The target is a DIX domain-containing protein from Spirotrichea.

Target sequence: MSGSAFTLVFYYIPEDKDDLKIPNAYAIPKDVNEITLNDIESFFPFKEKFHFRFQFQHGDQVVWLDLNKKNVKVPQYKNKIIMKVSREVKKDLEKDLSSHSDHPDKATESLFNL

Starting minibinder sequence: QEEEEEEEEEEEEIEIKVSSLDLVELLLRQFVEAALERSSSFRFPITFKIRESGGGLVVKAKVRKGYAEILRAVSERIKALQ

Predicted complex (target, then binder):
């Protein structure tokens, strides 16, 4: 393998009307098994506050996991890190009302398997 | 560890047609590998947006100025794999 170890991390931001079927990506210069939540946040291309949830296979279901420790390694789904990234609203209450995004609401429906 | 004080924060938008998501991922990986080989100061905020268009996929990538030619070269190699 090359000496340049990096991981593509896939994400979508529902408030931006991203589609999980065709996610965004960025790169973290670490092995996928060493990436922590702190790395996710540190290398994320936007500096706002975000809430990150990670795609994870739990039994027969695919779920979105929250992590509450910055130094914990993030879960993978089919050897990829796939995230649902929510923008933190300025007011906690408005988050429930989906009032933060300037984008029209387009629910994500995606070709899940890559 | 990324201590490169370059004032050139301009990004170039490039659209690339690709036939599948697997090939999009390969494109992105080969781009990053090539970019790192040509420069020790690869800044990693690369954003990609992908949409369906014309029976295929269109990748819109924002890359630092000066790396666009690398992406175009990689895209030509990926096209040969379809």
């Amino acid at each position: 393998m090359s000496g340049s170890a990096f991981t593509l991390v896939f994400y979508y931001i529902p408030e931006d009307k991203d589609d999980l079927k065709i996610p965004n990506a960025y790169a973290i210069p670490k092995d996928v098994n060493e990436i922590t939540l702190n790395d996710i946040e540190s290398f994320f291309p936007f500096k706002e506050k975000f809430h990150f949830r990670f795609q994870f296979q739990h039994g027969d279901q695919v779920v979105w996991l929250d992590l509450n420790k910055k130094n914990v390694k993030v879960p993978q789904y089919k050897n990829k890190i796939i995230m649902k990234v929510s923008r933190e609203v300025k007011k906690d209450l408005e988050k429930d009302l989906s009032s933060h995004s300037d984008h029209p609401d387009k629910a994500t429906e995606s070709l899940f398997n890559l | 560890q990324e201590e490169e004080e370059e004032e050139e924060e301009e990004e170039e938008e490039i659209e690339i047609k690709v036939s599948s998501l697997d090939l999009v991922e390969l494109l992105l990986r080969q781009f990053v590998e090539a970019a790192l080989e040509r420069s020790s100061s690869f800044r990693f905020p690369i954003t990609f947006k992908i949409r369906e268009s014309g029976g295929g996929l269109v990748v819109k990538a924002k890359v630092r100025k000066g790396y666009a030619e690398i992406l175009r070269a990689v895209s030509e190699r990926i096209k040969a794999l379809q």

All structures and changes in binding described here are computed predictions, and none has been checked by experiment.

The first variant combines the binder edits E25W, R29M, K49Q and R51L, and the modelled interface deteriorates sharply. In the starting design, binder E25 and K49 form salt bridges with target K80 and D18, respectively, while binder R29 lies against target F6 and L8. The variant cannot be placed reliably on the target. Removing both charge pairs is a plausible cause, although the four edits cannot be separated. The starting sequence remains the working design.

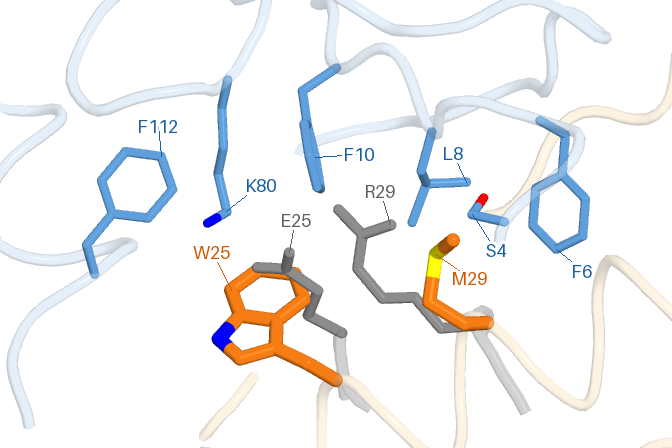
E25W and R29M near target F6, L8, F10 and K80, with old side chains in gray, new ones in orange and target residues in blue. These views use one predicted model apiece and draw its polar contacts as dashes; some don't hold up in repeat predictions, and the text doesn't count them.

With E33F, P45L, I46M and I50F, the modelled interface deteriorates. Beforehand, binder E33 rests on target F6, binder I50 grazes target I22 and P23, and the other two positions make no consistent contact. No dependable binding geometry emerges afterward, so the contacts do not reveal which edit is responsible. All four are dropped.

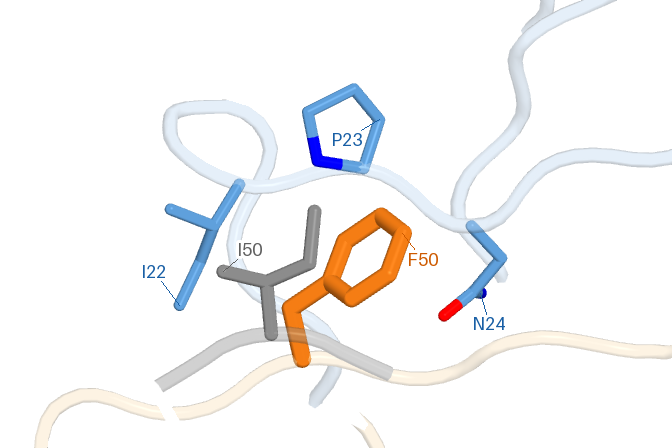
I50F beside target I22, P23 and N24.

The single edit R51E leaves the modelled interface about level. The binder shifts, but glutamate, like arginine, only brushes target I22 from the second strand. Charge appears to matter little at this peripheral position, and R51 is retained.

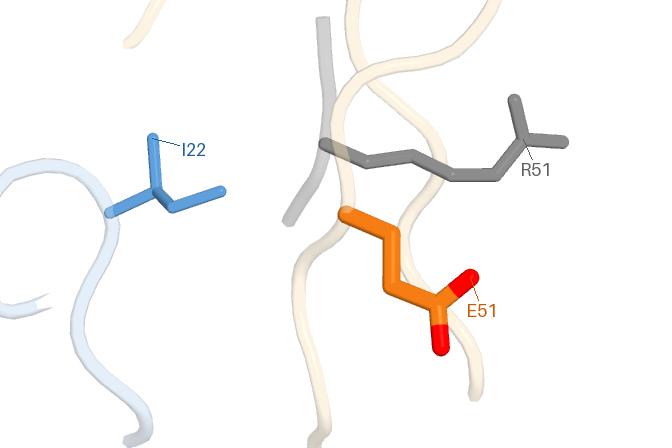
R51E beside target I22.

L28D, in the binder's second helix, makes the modelled interface deteriorate severely. Leucine packs against target L8, whereas the aspartate variant has no reliable placement. A carboxylate is costly to strip of water, and a hydrocarbon neighbor offers no compensation, which probably explains the loss. The edit is discarded.

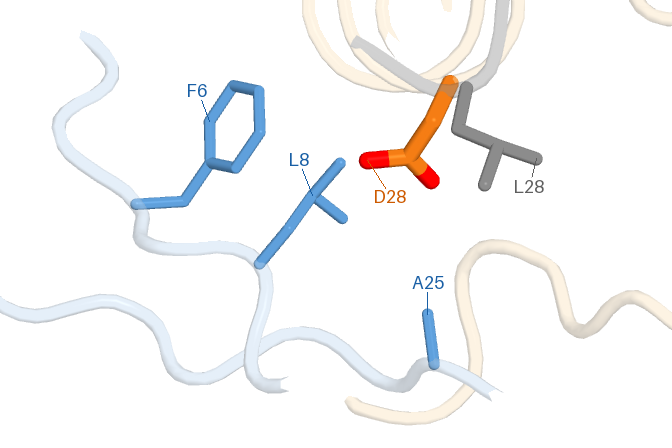
L28D laid onto the earlier design's pose, near target F6, L8 and A25.

When E33K, F44M, F48M and I50V are made together, the modelled interface neither improves nor deteriorates appreciably. In a shifted pose, binder M44 preserves the contact with target A27, but K33 and M48 only skim target F6 and A25, respectively. Meanwhile, the backbone of binder V50 gains a hydrogen bond to target N24, and binder R51 gains one to the backbone of target D16. Gains and losses may cancel, and the working design stays as it is.

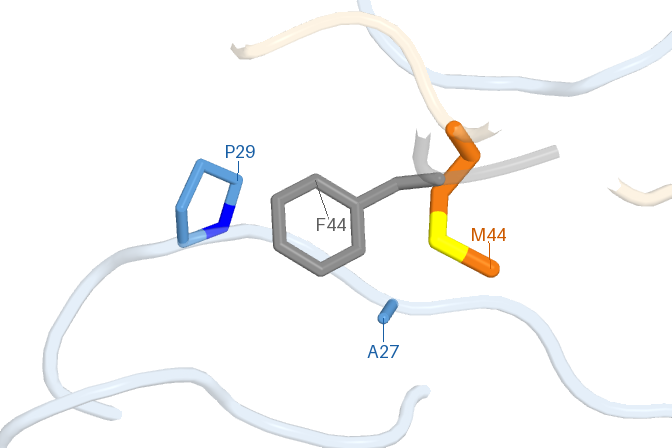
F44M near target A27 and P29.

E33R leaves the modelled interface essentially unchanged in quality. Although the binder moves and its T47 loses contact with target F46, arginine lies against target F6 as glutamate does. This helix position probably uses the side chain's hydrocarbon stem more than its charged tip. The edit is not adopted.

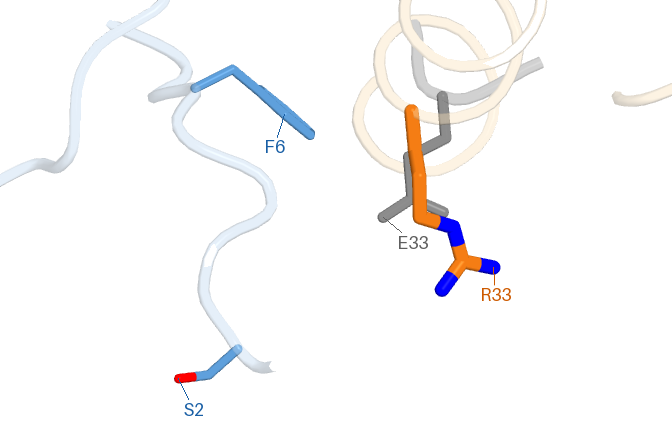
E33R near target S2 and F6.

The next variant carries D22F, V32E, I50M and E52Q, and its modelled interface deteriorates greatly. Of the binder residues replaced, only V32 is firmly engaged, against target F6. The variant settles into no trustworthy pose. A charge placed against that aromatic ring is a reasonable suspect, but V32E is not tested alone. None of the edits is kept.

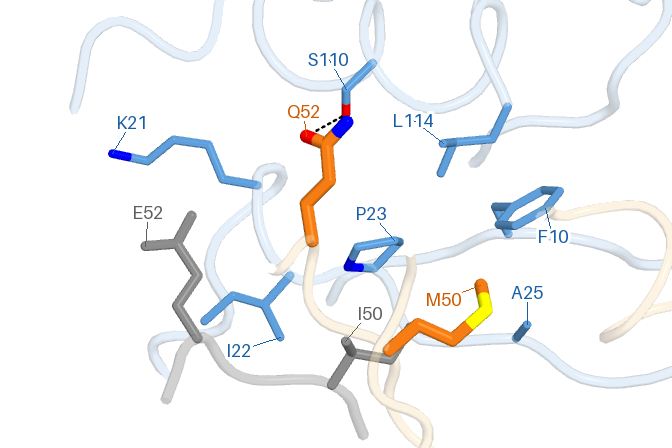
I50M and E52Q near target K21, I22 and P23.

With E25M alone, the modelled interface deteriorates sharply. From the second helix, glutamate both packs against target F10 and pairs with target K80, and without it the binder's position becomes uncertain. Methionine can offer packing but no negative charge, which suggests that the salt bridge is important and fits the earlier variant containing E25W. The working design keeps E25.

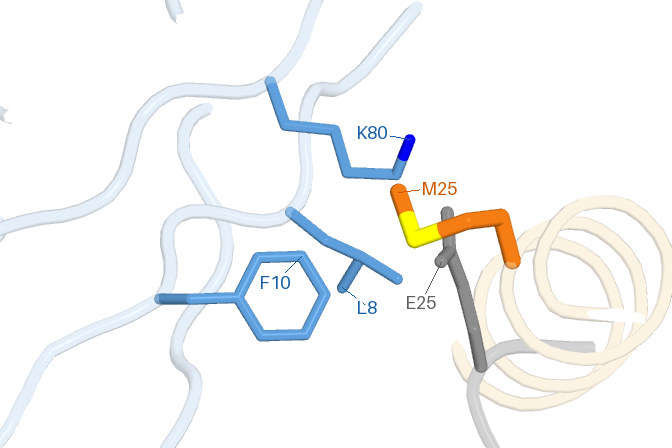
E25M near target L8, F10 and K80.

T47N, in the binder's second strand, improves the modelled interface. Asparagine preserves threonine's packing against target P45 and F46 and adds a hydrogen bond to target Y11. As the pose adjusts, binder F48 forms a main-chain hydrogen bond with target A25, and binder I50 settles against target N24. The longer polar side chain seems to reach its partner while letting the binder and target strands pair. T47N enters the working design.

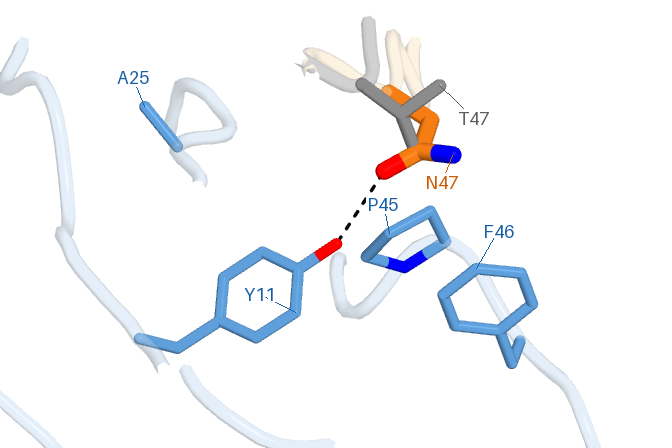
T47N among target Y11, A25, P45 and F46.

Adding E3R and K49F improves the modelled interface substantially. Binder position 3, in a loop, has no lasting target contact before or after. At position 49, phenylalanine gives up the salt bridge to target D18 but still packs against target N24 and F46. Binder I46 gains a main-chain hydrogen bond with target A27, extending the strand pairing, and binder R51 hydrogen-bonds to target N24. An aromatic ring may suit the surface beside target F46 better than lysine does, although a contribution from E3R cannot be excluded. Both edits are carried forward.

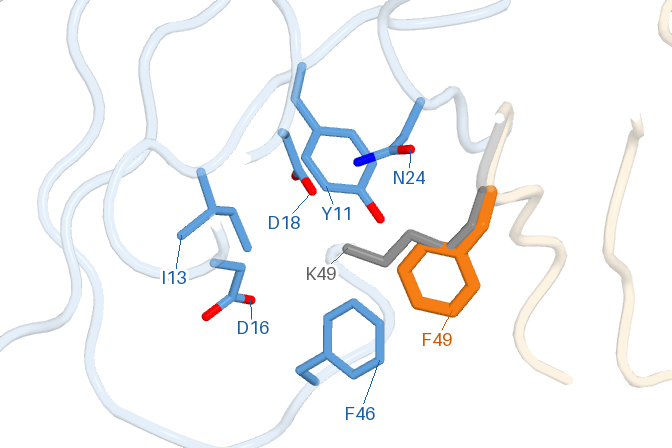
K49F near target Y11, D18, N24 and F46.

V32A and L36Y together cause the modelled interface to deteriorate markedly. Both original helix residues pack against target F6, and binder V32 also meets target A27. The variant has no credible docking arrangement. Alanine may leave a gap, or tyrosine may crowd the target's ring, and neither edit is retained.

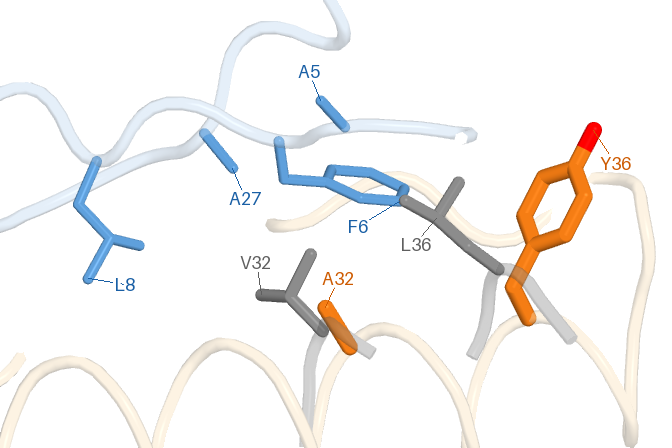
V32A and L36Y near target F6, L8 and A27.

For the pair E25L and F49R, the modelled interface deteriorates steeply. Binder L25 finds nonpolar contacts with target F10, L111 and L114 but cannot pair with target K80. Binder R49 forms salt bridges with target D16 and D18 and a hydrogen bond to target N24, yet leaves target F46. The shifted binder also loses packing from its L21 and F42. The new charge pairs apparently cannot repay these losses, though removing E25 might alone account for the result. The variant is set aside.

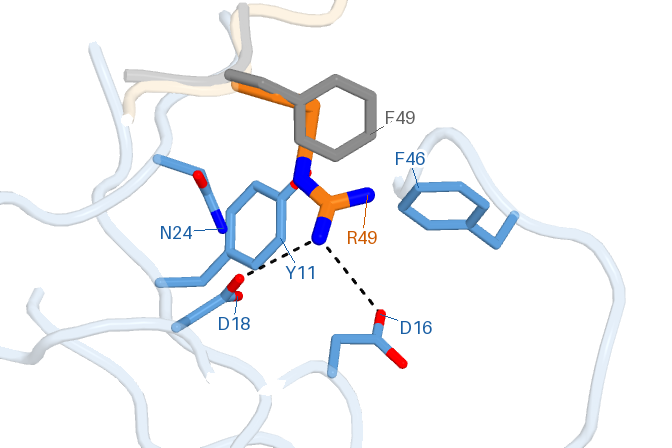
F49R near target D16, D18, N24 and F46.

The combination L21Y, L28A, R43P and E52R improves the modelled interface. Where binder L21 touches only target I22, tyrosine spreads across target F10, I22 and P23 and hydrogen-bonds to the P23 backbone. Binder R52 stays against target I22 and adds a salt bridge to target D19. Binder P43 makes no stable contact, but its loop neighbor F44 now packs against target A27, P29 and F43. Binder A28 still meets target L8, suggesting that the trouble with aspartate there is charge more than size. No edit can be credited individually, and all four join the working design.

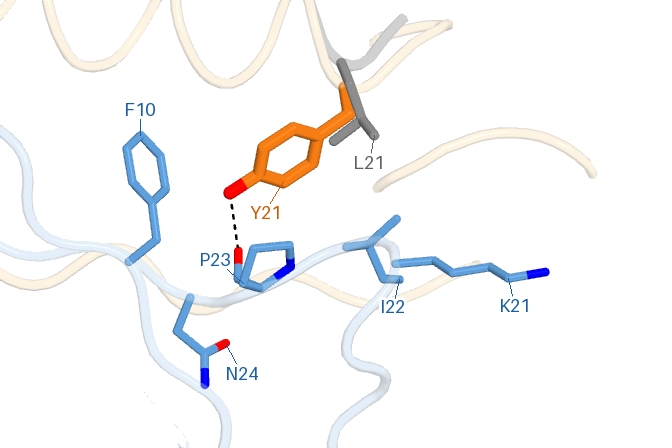
L21Y beside target F10, I22 and P23.

With N47L and L57Y, the modelled interface deteriorates strongly. Binder position 57, in the third strand, contacts target I22 with either side chain. Binder L47 packs against target Y11, P45 and F46 but cannot hydrogen-bond to Y11, and binder Y21 slips off target F10. Nonpolar contact seems a poor substitute for the amide's hydrogen bond, although L57Y may share the blame. Both edits are rejected.

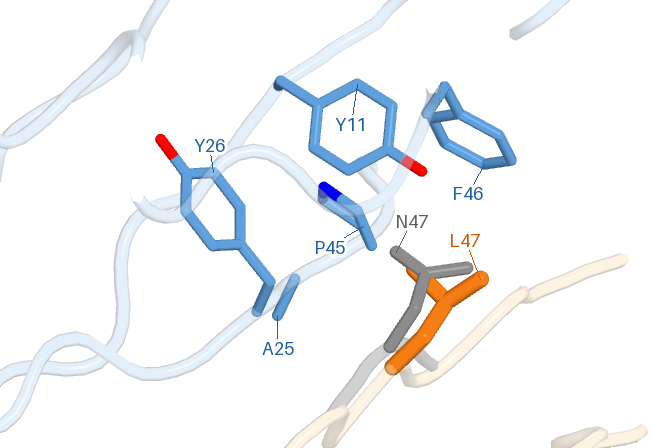
N47L among target Y11, P45 and F46.

After the loop edit F44Y, the modelled interface is about as good as before. Tyrosine keeps the contact with target F43 and hydrogen-bonds to the backbone of target S42, while binder F42 takes over the packing on target A27 and P29. However, the main-chain bond between binder I46 and target A27 is lost. The exchange appears even, and the working design retains F44.

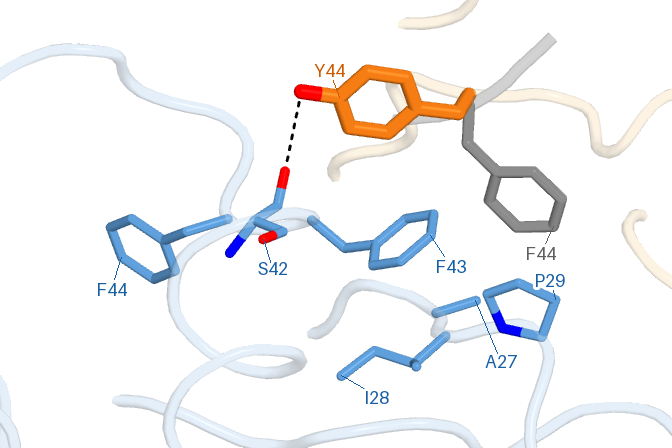
F44Y near target A27, P29, S42 and F43.

A variant with N47M and I50N shows a large deterioration of the modelled interface. Binder M47 packs against target P45 and F46 without the hydrogen bond to target Y11. Binder N50 trades packing on target P23 for a hydrogen bond to its backbone, and binder F44 leaves target A27 and P29. As with leucine, the result is consistent with a preference for a polar group at position 47, though I50N may also contribute. The working design is unaltered.

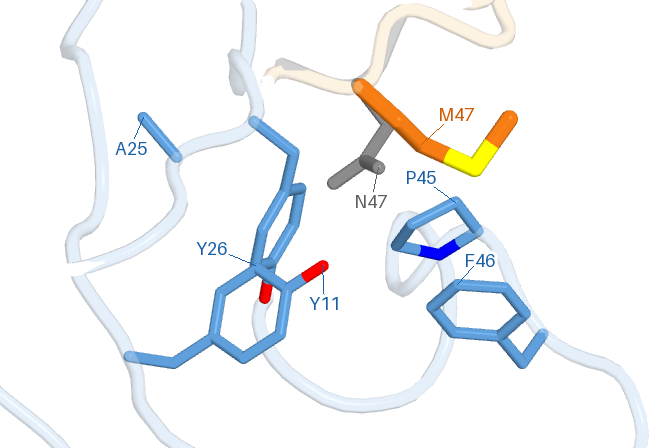
N47M among target Y11, P45 and F46.

L36G with I46S makes the modelled interface deteriorate heavily. Glycine removes a side chain that covers target F6 and may also loosen the binder's helix. Serine loses both the packing and the main-chain hydrogen bond that isoleucine makes with target A27, and binder F44 withdraws from target P29 and F43. A beta-branched, nonpolar residue may help hold this strand in place for pairing, but the two effects are not separated. Neither edit is kept.

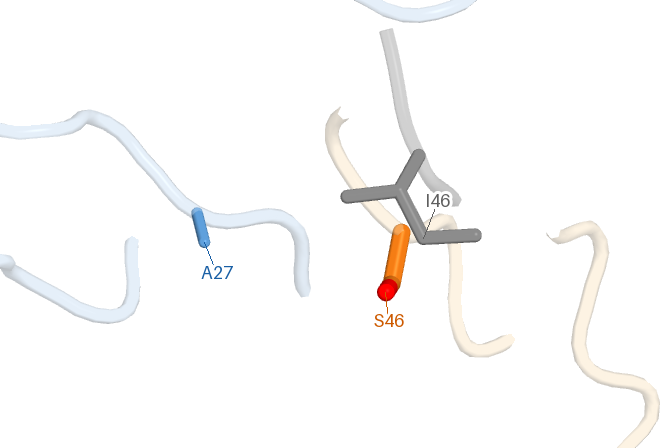
I46S beside target A27.

The best design overall carries E3R, L21Y, L28A, R43P, T47N, K49F and E52R. Its modelled interface is confidently predicted and greatly improved over the start.

Final sequence: QEREEEEEEEEEEIEIKVSSYDLVELLARQFVEAALERSSSFPFPINFFIRRSGGGLVVKAKVRKGYAEILRAVSERIKALQ

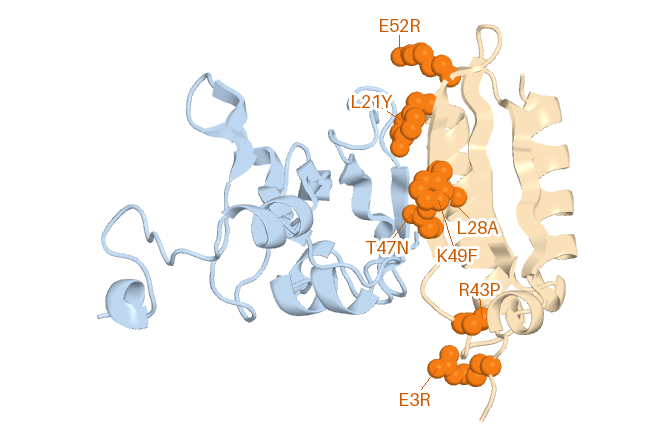
The final complex, with the target in pale blue, the binder in pale orange and side chains that differ from the start as orange spheres.

Against this target, the predictions favor a binder that presents both a helix and a pairing strand. The helix covers target F6, L8 and F10, using nonpolar side chains at binder positions 28, 32 and 36 and the stem of R29. Binder E25 supplies the charge partner for target K80, and binder Y21 combines aromatic packing with a hydrogen bond to the backbone of target P23.

The strand pairs with target A27 and A25 through the backbones of binder I46 and F48. The favored side chains nearby are asparagine at 47 for target Y11, phenylalanine at 49 for target F46, arginine at 52 for target D19, and an aromatic ring at loop position 44 for target F43. Of the adopted edits, only T47N is tested alone. Binder positions 33 and 51 tolerate either charge.

The predictions argue most directly against removing the charge of binder E25 or placing an acid at position 28. Combined edits also caution against charging or shrinking position 32, greatly resizing 36, making 46 small and polar, or replacing the amide at 47 with a nonpolar group.